# Nanobody design against a Bacteroidota FeoA-like protein

The target was a ferrous iron transporter FeoA-like domain-containing protein from Bacteroidota.

Target sequence: MSVADAKTIRLSELPTGTRAVIKEHEQTDFKLTLMEMGCIPGEPVWIEMIAPMGDPMAIQIAGYYLSIRKQDAESIWVEVTPNYPNP

Starting nanobody, numbered sequentially along the chain: QVKLEESGGGSVQTGGSLRLTCAASGRTSSTYIMGWFRQAPGKEREFVSGINVSLGLTGYADSVKGRFTISRDNAKNTVDLQMNSLKPEDTAIYYCAASLSPKFRPRPEAFDYWGQGTQVTVSS

Backbone model:
């Protein structure tokens, strides 16, 4: 099944400012902690800023800014969401 | 069973810096999140910054991101808040807090232990 505007990419590849939703995590030693900090399936996410060396990244998640490393973002799959129409 | 003691508060001019320290003692092995909240007169206590003790992941309120840095020393059971580029709006009592839940929520009711608070005053 294909949704023309739905794209699943790694969080590390999400362009700054593009809205997405957490889809799933790769199995890592830090998966549980990332989920505990708010990165759970269905949660909206976007990248606010990326440091010049690509690490760390500041993401907006669960109502606050979380600082994560590039390897954290590489382990998280997100679904890019179309622009939300104003109701 | 966890005791938190803040230190490092004081008065500074706008643009100045302060470093707060929170020392944790007692049964600290069950503490998963440590953080800082603040309360200005007439306002609700608000989240400032938090740190996960397992991986050291850090989080910040929008109002302080880029100016404040939280860090942790595992050997000393201390958490520091380095506050740079201080503004009069940062004037508040700052509280250290600790959570027994590994799930982080940036709200006061999600935290189980609290320090007594330390005053930070930023003058123009």
């Amino acid at each position: 099944m294909s949704v023309a505007d739905a794209k699943t990419i790694r969080l590390s590849e999400l362009p700054t400012g593009t809205r997405a939703v957490i889809k799933e995590h790769e199995q890592t030693d830090f998966k549980l902690t990332l989920m505990e900090m708010g990165c759970i399936p269905g949660e909206p996410v976007w990248i606010e800023m990326i440091a010049p060396m690509g690490d760390p990244m500041a993401i907006q998640i669960a109502g606050y800014y979380l600082s994560i490393r590039k390897q954290d973002a590489e382990s998280i799959w997100v679904e890019v969401t179309p622009n939300y129409p104003n109701p | 069973q966890v005791k938190l003691e803040e230190s490092g508060g004081g008065s500074v001019q706008t643009g100045g810096s302060l470093r707060l320290t929170c020392a944790a003692s007692g049964r600290t092995s069950s503490t998963y999140i440590m953080g800082w909240f603040r309360q200005a007169p007439g306002k609700e206590r608000e989240f400032v910054s938090g740190i996960n003790v397992s991986l050291g992941l850090t989080g910040y309120a929008d109002s302080v991101k880029g100016r404040f840095t939280i860090s942790r020393d595992n050997a000393k059971n201390t958490v520091d808040l380095q506050m740079n580029s201080l503004k009069p709006e940062d004037t508040a009592i700052y509280y250290c807090a600790a959570s027994l839940s590994p799930k982080f929520r940036p709200r006061p009711e999600a935290f189980d232990y609290w320090g007594q608070g330390t005053q930070v005053t930023v003058s123009s």

All structures and effects on binding described here came from calculation rather than experiment.

## The CDR loops and target E36 and M37

The first variant combined L57M in CDR2 with K103A and F104S in CDR3. L57 had lightly touched target T33, L34, M37, L66, S67 and D72, and K103 had grazed E36. F104 had lain against target M37 and Y64 while sharing a backbone hydrogen bond with E36. The variant was predicted to diminish binding sharply relative to the parent, the best design at any given stage. No reliable pose emerged. Losing the phenylalanine ring was a plausible cause, although the swaps could not be separated.

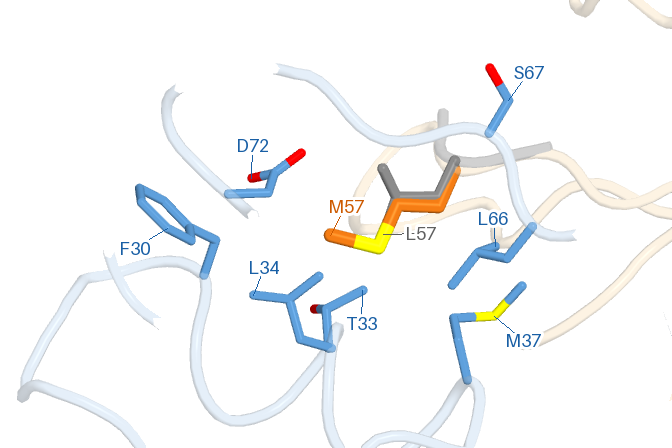
L57M, overlaid on the parent's pose near target T33, L34, M37 and D72, with the old side chain gray, the new one orange and target residues blue. The close-ups each come from a single predicted structure, whose polar contacts are dashed; a bond that most other predictions lack is treated as absent in the text.

P102N replaced a CDR3 proline that had rested on target E36. The calculation strongly disfavored it and could not place the nanobody with confidence. Asparagine may have suited this stretch of loop poorly, but no contacts were available to show why.

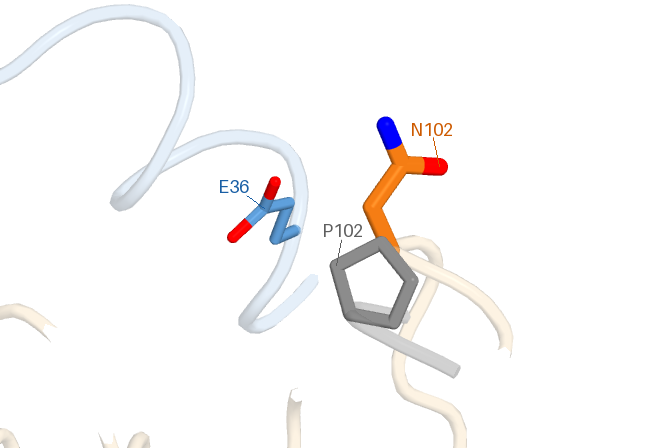
P102N beside target E36.

K103N and P106W altered the lysine near target E36 and a proline that had sat against target Y64. The pair came out far behind in the prediction, without a dependable pose. Tryptophan may have been too bulky for the proline's place, though either swap could have been responsible.

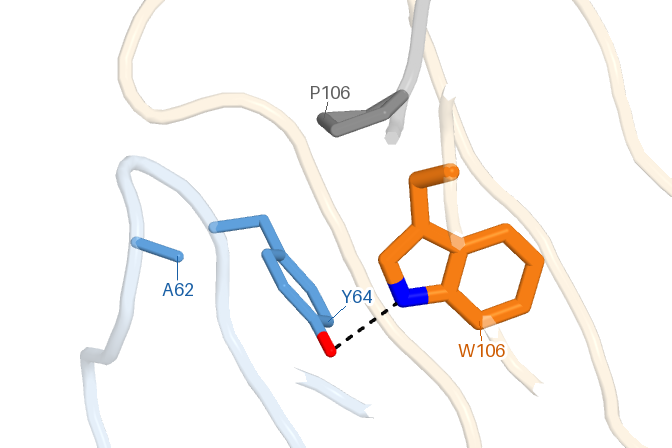
P106W with target A62 and Y64.

I33V shortened a CDR1 residue that had brushed target M37, and F111Y added a hydroxyl to a CDR3 residue with no persistent target contact. This variant underperformed badly in silico, and its placement was uncertain. Such sparse contacts did not explain the result.

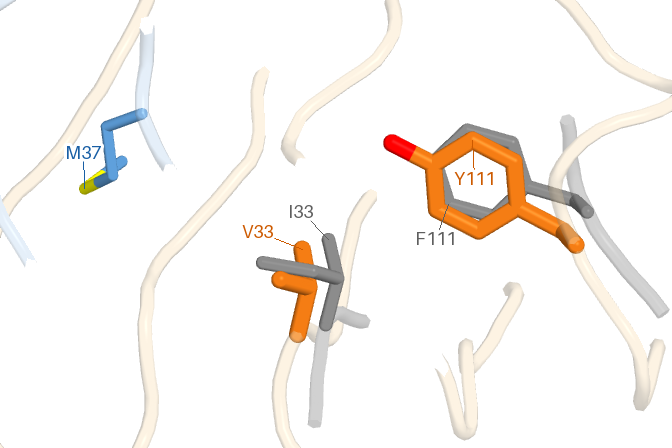
I33V and F111Y, with target M37.

## CDR2 and CDR3 along the target's helix and strand

L55I and T58H both fell in CDR2, where L55 had leaned on F30 and T33 of a target helix and T58 had formed a backbone hydrogen bond with S67 of a target strand. Predicted binding was essentially unchanged, and the parent was retained. H58 kept the backbone bond and added side-chain contact with S67, whereas I55 kept T33 but lost F30. Binder L57 settled against target T33, L34 and M37, while N52 lost its contact with M37. These gains and losses may have cancelled.

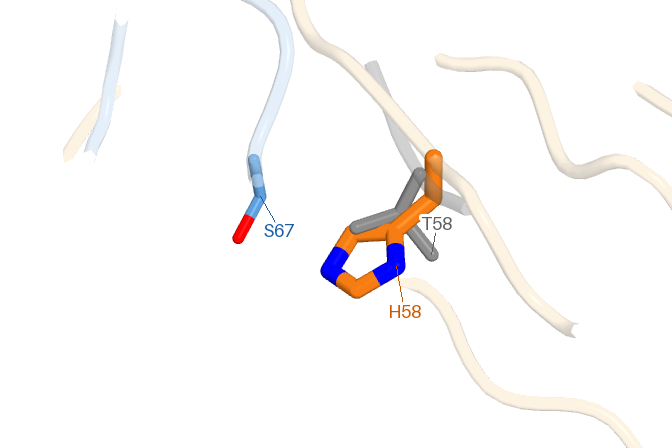
T58H next to target S67.

N52M, P102N and F104N changed the binder residues that had touched target M37, E36, and the M37–Y64 surface, respectively. The combination was expected to reduce affinity greatly, and no convincing complex formed. P102N had done comparable harm alone, so little could be inferred about its companions.

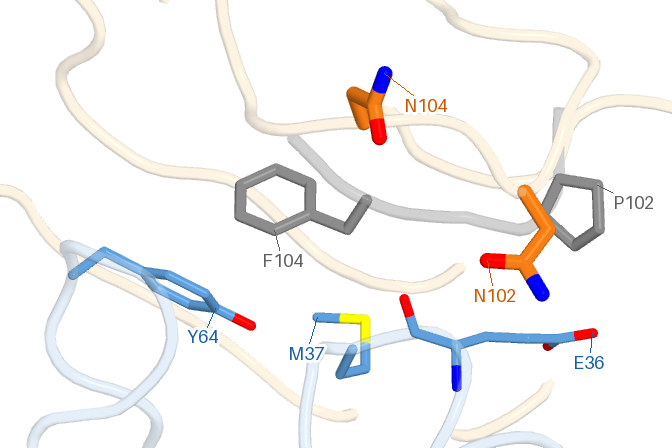
F104N and P102N, overlaid on the parent's pose with target E36, M37 and Y64.

L55S and T58G trimmed the leucine on target F30 and T33 and the threonine paired with target S67. The variant came out behind in the prediction, with an uncertain pose. Serine offered little nonpolar surface, and glycine may have loosened the backbone where it paired with the target.

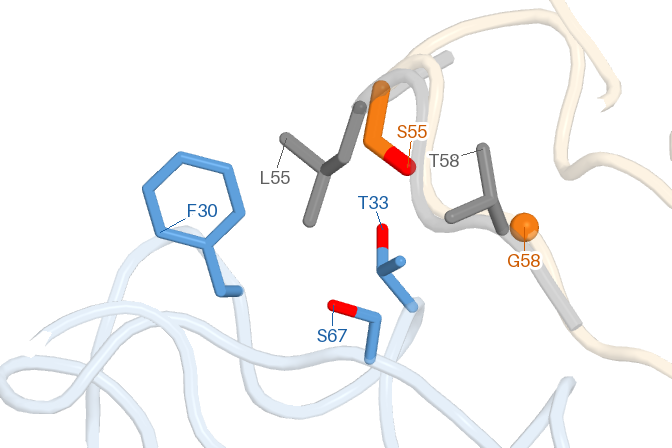
T58G and L55S with target F30, T33 and S67.

The next variant joined I33S, at the edge of target M37, to P102F and F104Y, whose original residues had met E36 and, for F104, M37 and Y64. It was heavily disfavored by the calculation, which found no trustworthy pose. Extra bulk in CDR3 or a polar residue in CDR1 might have disturbed the fit.

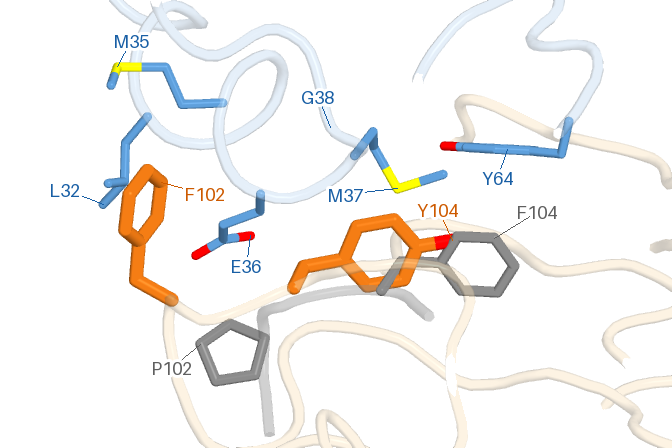
F104Y and P102F near target E36, M37 and Y64.

L55I returned with F104E, altering the contacts with target F30 and T33 and with M37 and Y64. A steep loss of binding was predicted, and the pose was unresolved. Since L55I had been tolerated alongside T58H, suspicion fell on the glutamate, which would have put a negative charge on a nonpolar patch next to acidic E36.

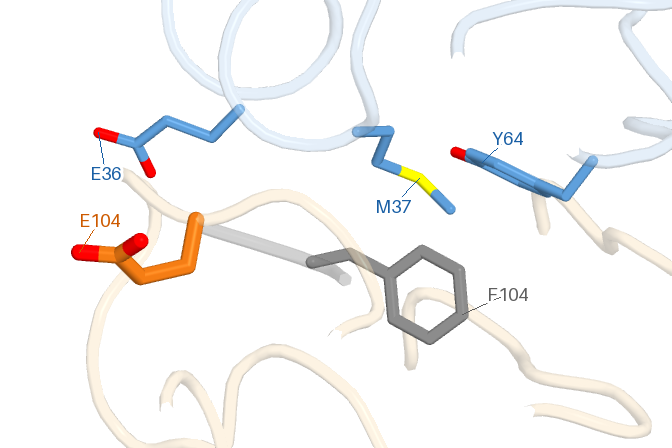
F104E with target E36, M37 and Y64.

## The residues around target E36

N52K and T58Q replaced the asparagine against target M37 and the threonine backbone-bonded to target S67. This variant outperformed the parent in silico and took its place. K52 lay along T33 and M37 and formed a salt bridge with E36, while Q58 preserved the backbone bond. Binder L57 gained contact with M37, and L55 lost F30. Lysine probably fitted because its hydrocarbon stem could cover the helix while its charged tip reached the glutamate, although T58Q may also have contributed.

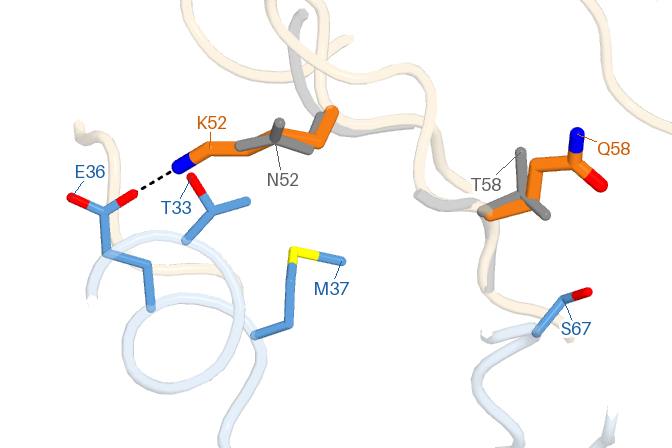
N52K and T58Q with target T33, E36, M37 and S67.

K52Y and K103D then removed both the lysine bridging to target E36 and the lysine skimming it. The variant fell far behind in the prediction and lacked a credible pose. Exchanging positive charges for a neutral ring and an acid probably made the binder a poorer match for E36.

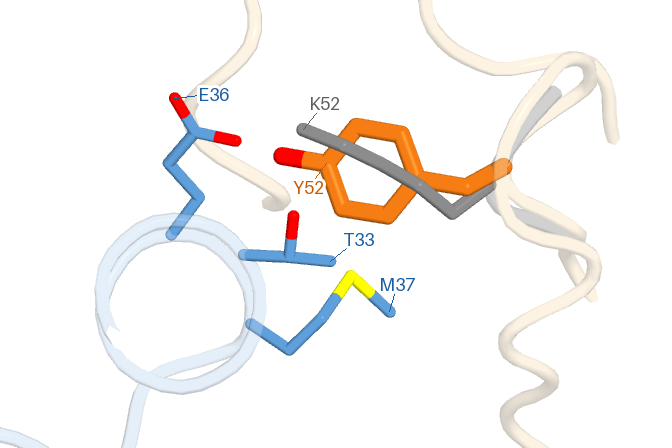
K52Y, overlaid on the parent's pose with target T33, E36 and M37.

K52D alone reversed the charge of the residue spanning target T33, E36 and M37. It was expected to reduce affinity severely, and no reliable pose remained. Aspartate could not form the salt bridge and probably repelled E36, which supported a role for charge at position 52.

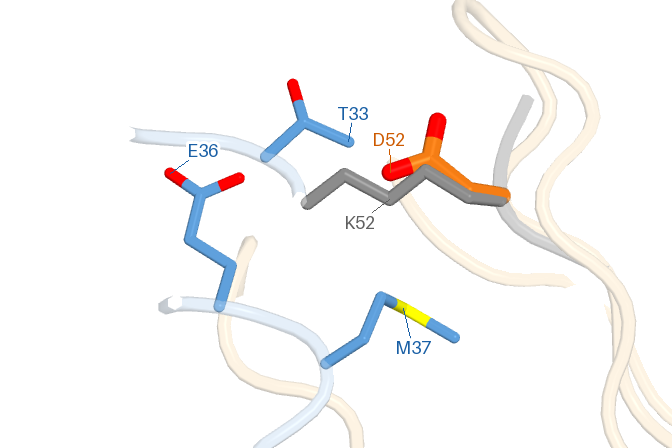
K52D, overlaid on the parent's pose near target T33, E36 and M37.

P102M and K103L introduced hydrophobic side chains where the proline had rested on target E36 and the lysine had only grazed it. The calculation disfavored the pair. Both new residues pressed against E36, as did K52, so more contact did not mean better predicted binding. Surrounding a carboxylate with nonpolar groups while removing a nearby positive charge may have been costly.

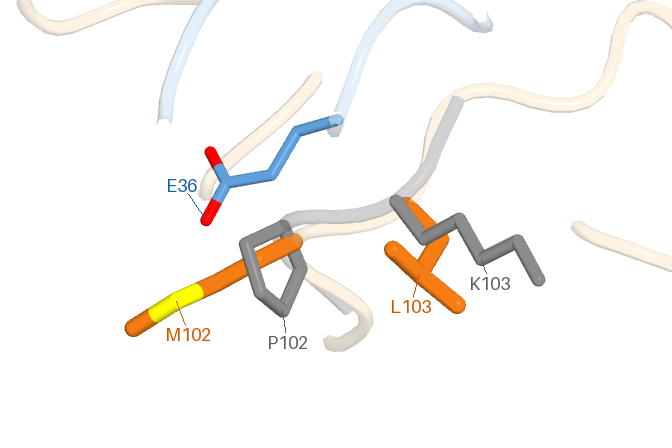
P102M and K103L around target E36.

P102E and F104Y changed the proline beside target E36 and the ring on target M37 and Y64. The variant underperformed by a wide margin in silico and could not be positioned reliably. Repulsion between the glutamates was a reasonable explanation, but the tyrosine hydroxyl could also have interfered.

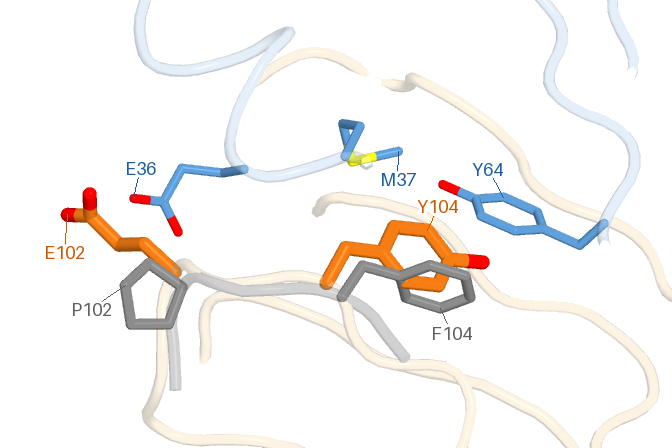
F104Y and P102E with target E36, M37 and Y64.

## CDR2 between the helices and the strand

L55I, Q58W and G59F altered residues that had, respectively, touched target T33, paired with S67 and lightly approached Y64, Y65 and L66. Together they were predicted to diminish binding greatly, leaving no well-defined pose. The large rings may have crowded the strand pairing, particularly at position 59, which had previously had no side chain.

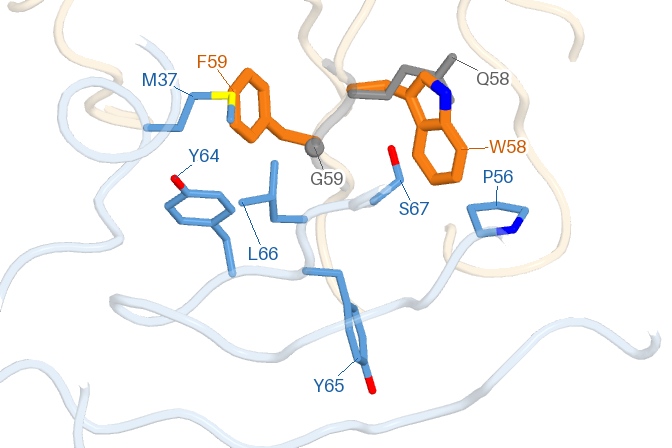
Q58W and G59F near target Y64, Y65, L66 and S67.

L57Y exchanged a leucine whose firm contact had been with target M37. The swap was predicted to boost binding substantially, and the variant became the parent. Y57 nestled against target T33, L34, M37, I68 and D72 and hydrogen-bonded to D72, while binder L55 regained F30. The ring apparently filled a largely nonpolar recess that leucine had only partly occupied, with a polar partner available for its hydroxyl.

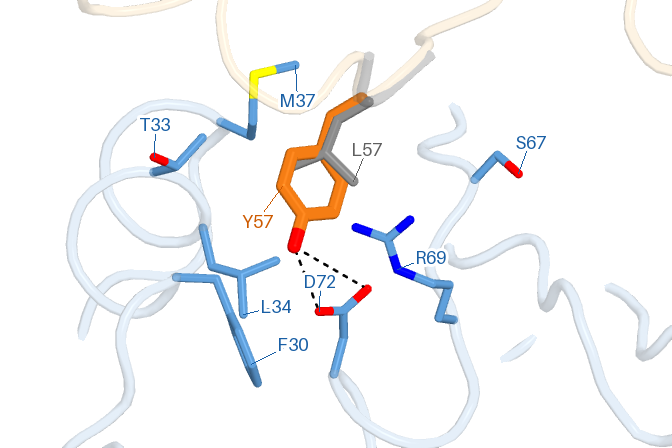
L57Y among target T33, L34, M37, R69 and D72.

## The rim of the interface

T31I changed a CDR1 residue with no lasting target contact. It came out level with the parent in the prediction and was not kept. Isoleucine likewise made no steady contact, consistent with a position outside the interface.

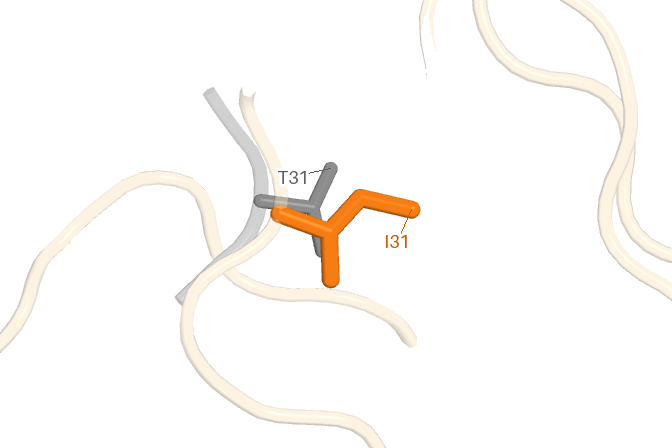
T31I, with no target residue close enough to be drawn.

T31I was next combined with P102K and R105K in CDR3. Of the original residues, only P102 had reached the target, lightly touching E36. Expected affinity stayed about the same, and the parent stood. K102 lay against E36, while I31 and K105 made no sustained contact. Proline was therefore replaceable in this setting, perhaps because lysine suited the acidic neighbor.

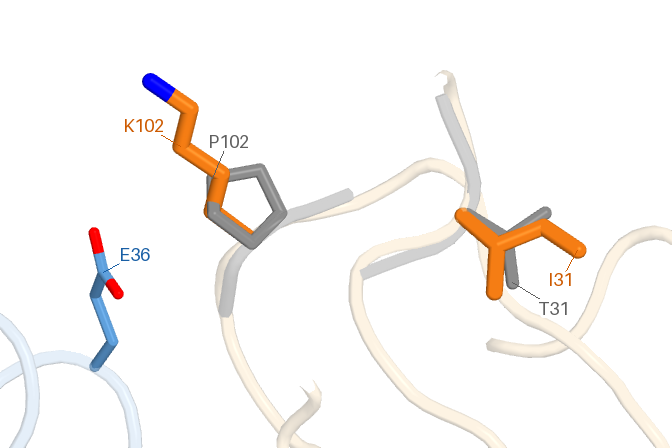
P102K and T31I, with target E36.

P102K and R105K were also combined with V53L in CDR2; V53, like R105, had lacked steady contact, whereas P102 had skirted target E36. This variant was favored by the calculation, and all its swaps were kept. K102 only grazed E36, and neither L53 nor K105 engaged the target, so the contacts did not explain the gain. Comparison with the preceding variant pointed to V53L, possibly through the shape of CDR2, but it was never tried alone.

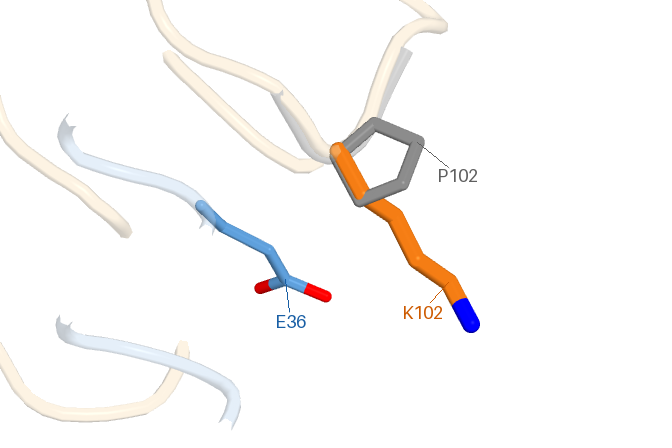
P102K near target E36.

## The interface as a whole

That last variant was the best overall, carrying N52K, V53L, L57Y, T58Q, P102K and R105K. It came out far ahead of the starting nanobody in the prediction, with a confidently modelled interface.

Final sequence: QVKLEESGGGSVQTGGSLRLTCAASGRTSSTYIMGWFRQAPGKEREFVSGIKLSLGYQGYADSVKGRFTISRDNAKNTVDLQMNSLKPEDTAIYYCAASLSKKFKPRPEAFDYWGQGTQVTVSS

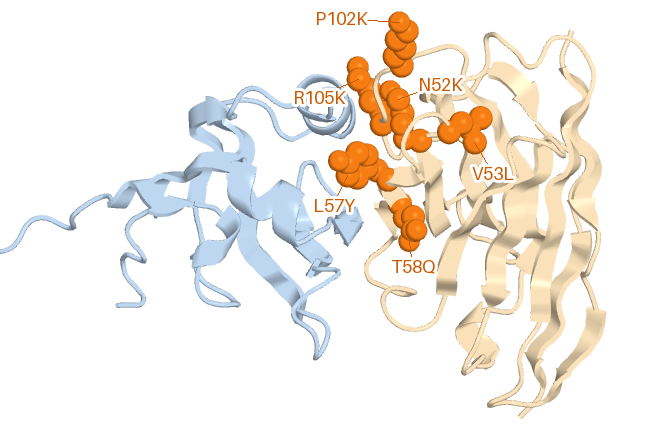
The final complex, with the target pale blue, the binder pale orange and side chains that differ from the start shown as orange spheres.

The predictions favored a binder that covered the target's helix from F30 to M37 and paired with the adjacent strand. The clearest preference was for tyrosine at binder position 57, filling the recess by target L34, M37 and I68 and, in the final model, hydrogen-bonding to R69 and D72. A long, positive side chain at 52 complemented target E36, and leucine at 55 covered F30 and T33. Binder Q58 and Y60 bonded to target S67 and Y65 through the backbone, which may explain why threonine, histidine and glutamine were all accommodated at 58.

The framework contributed D62 against target Y65 and a salt bridge from K65 to target E48, although neither was varied. In CDR3, F104 lay on target M37 and Y64, with P106 also on Y64. Every variant that replaced either fared much worse in the calculation, always alongside other swaps, so both appeared worth keeping.

The predictions argued against acidic residues near target E36, especially at binder position 52, and against asparagine at 102. More tentatively, they disfavored a hydrophobic pair at 102 and 103, very small residues at 55 and 58, and bulky rings together at 58 and 59.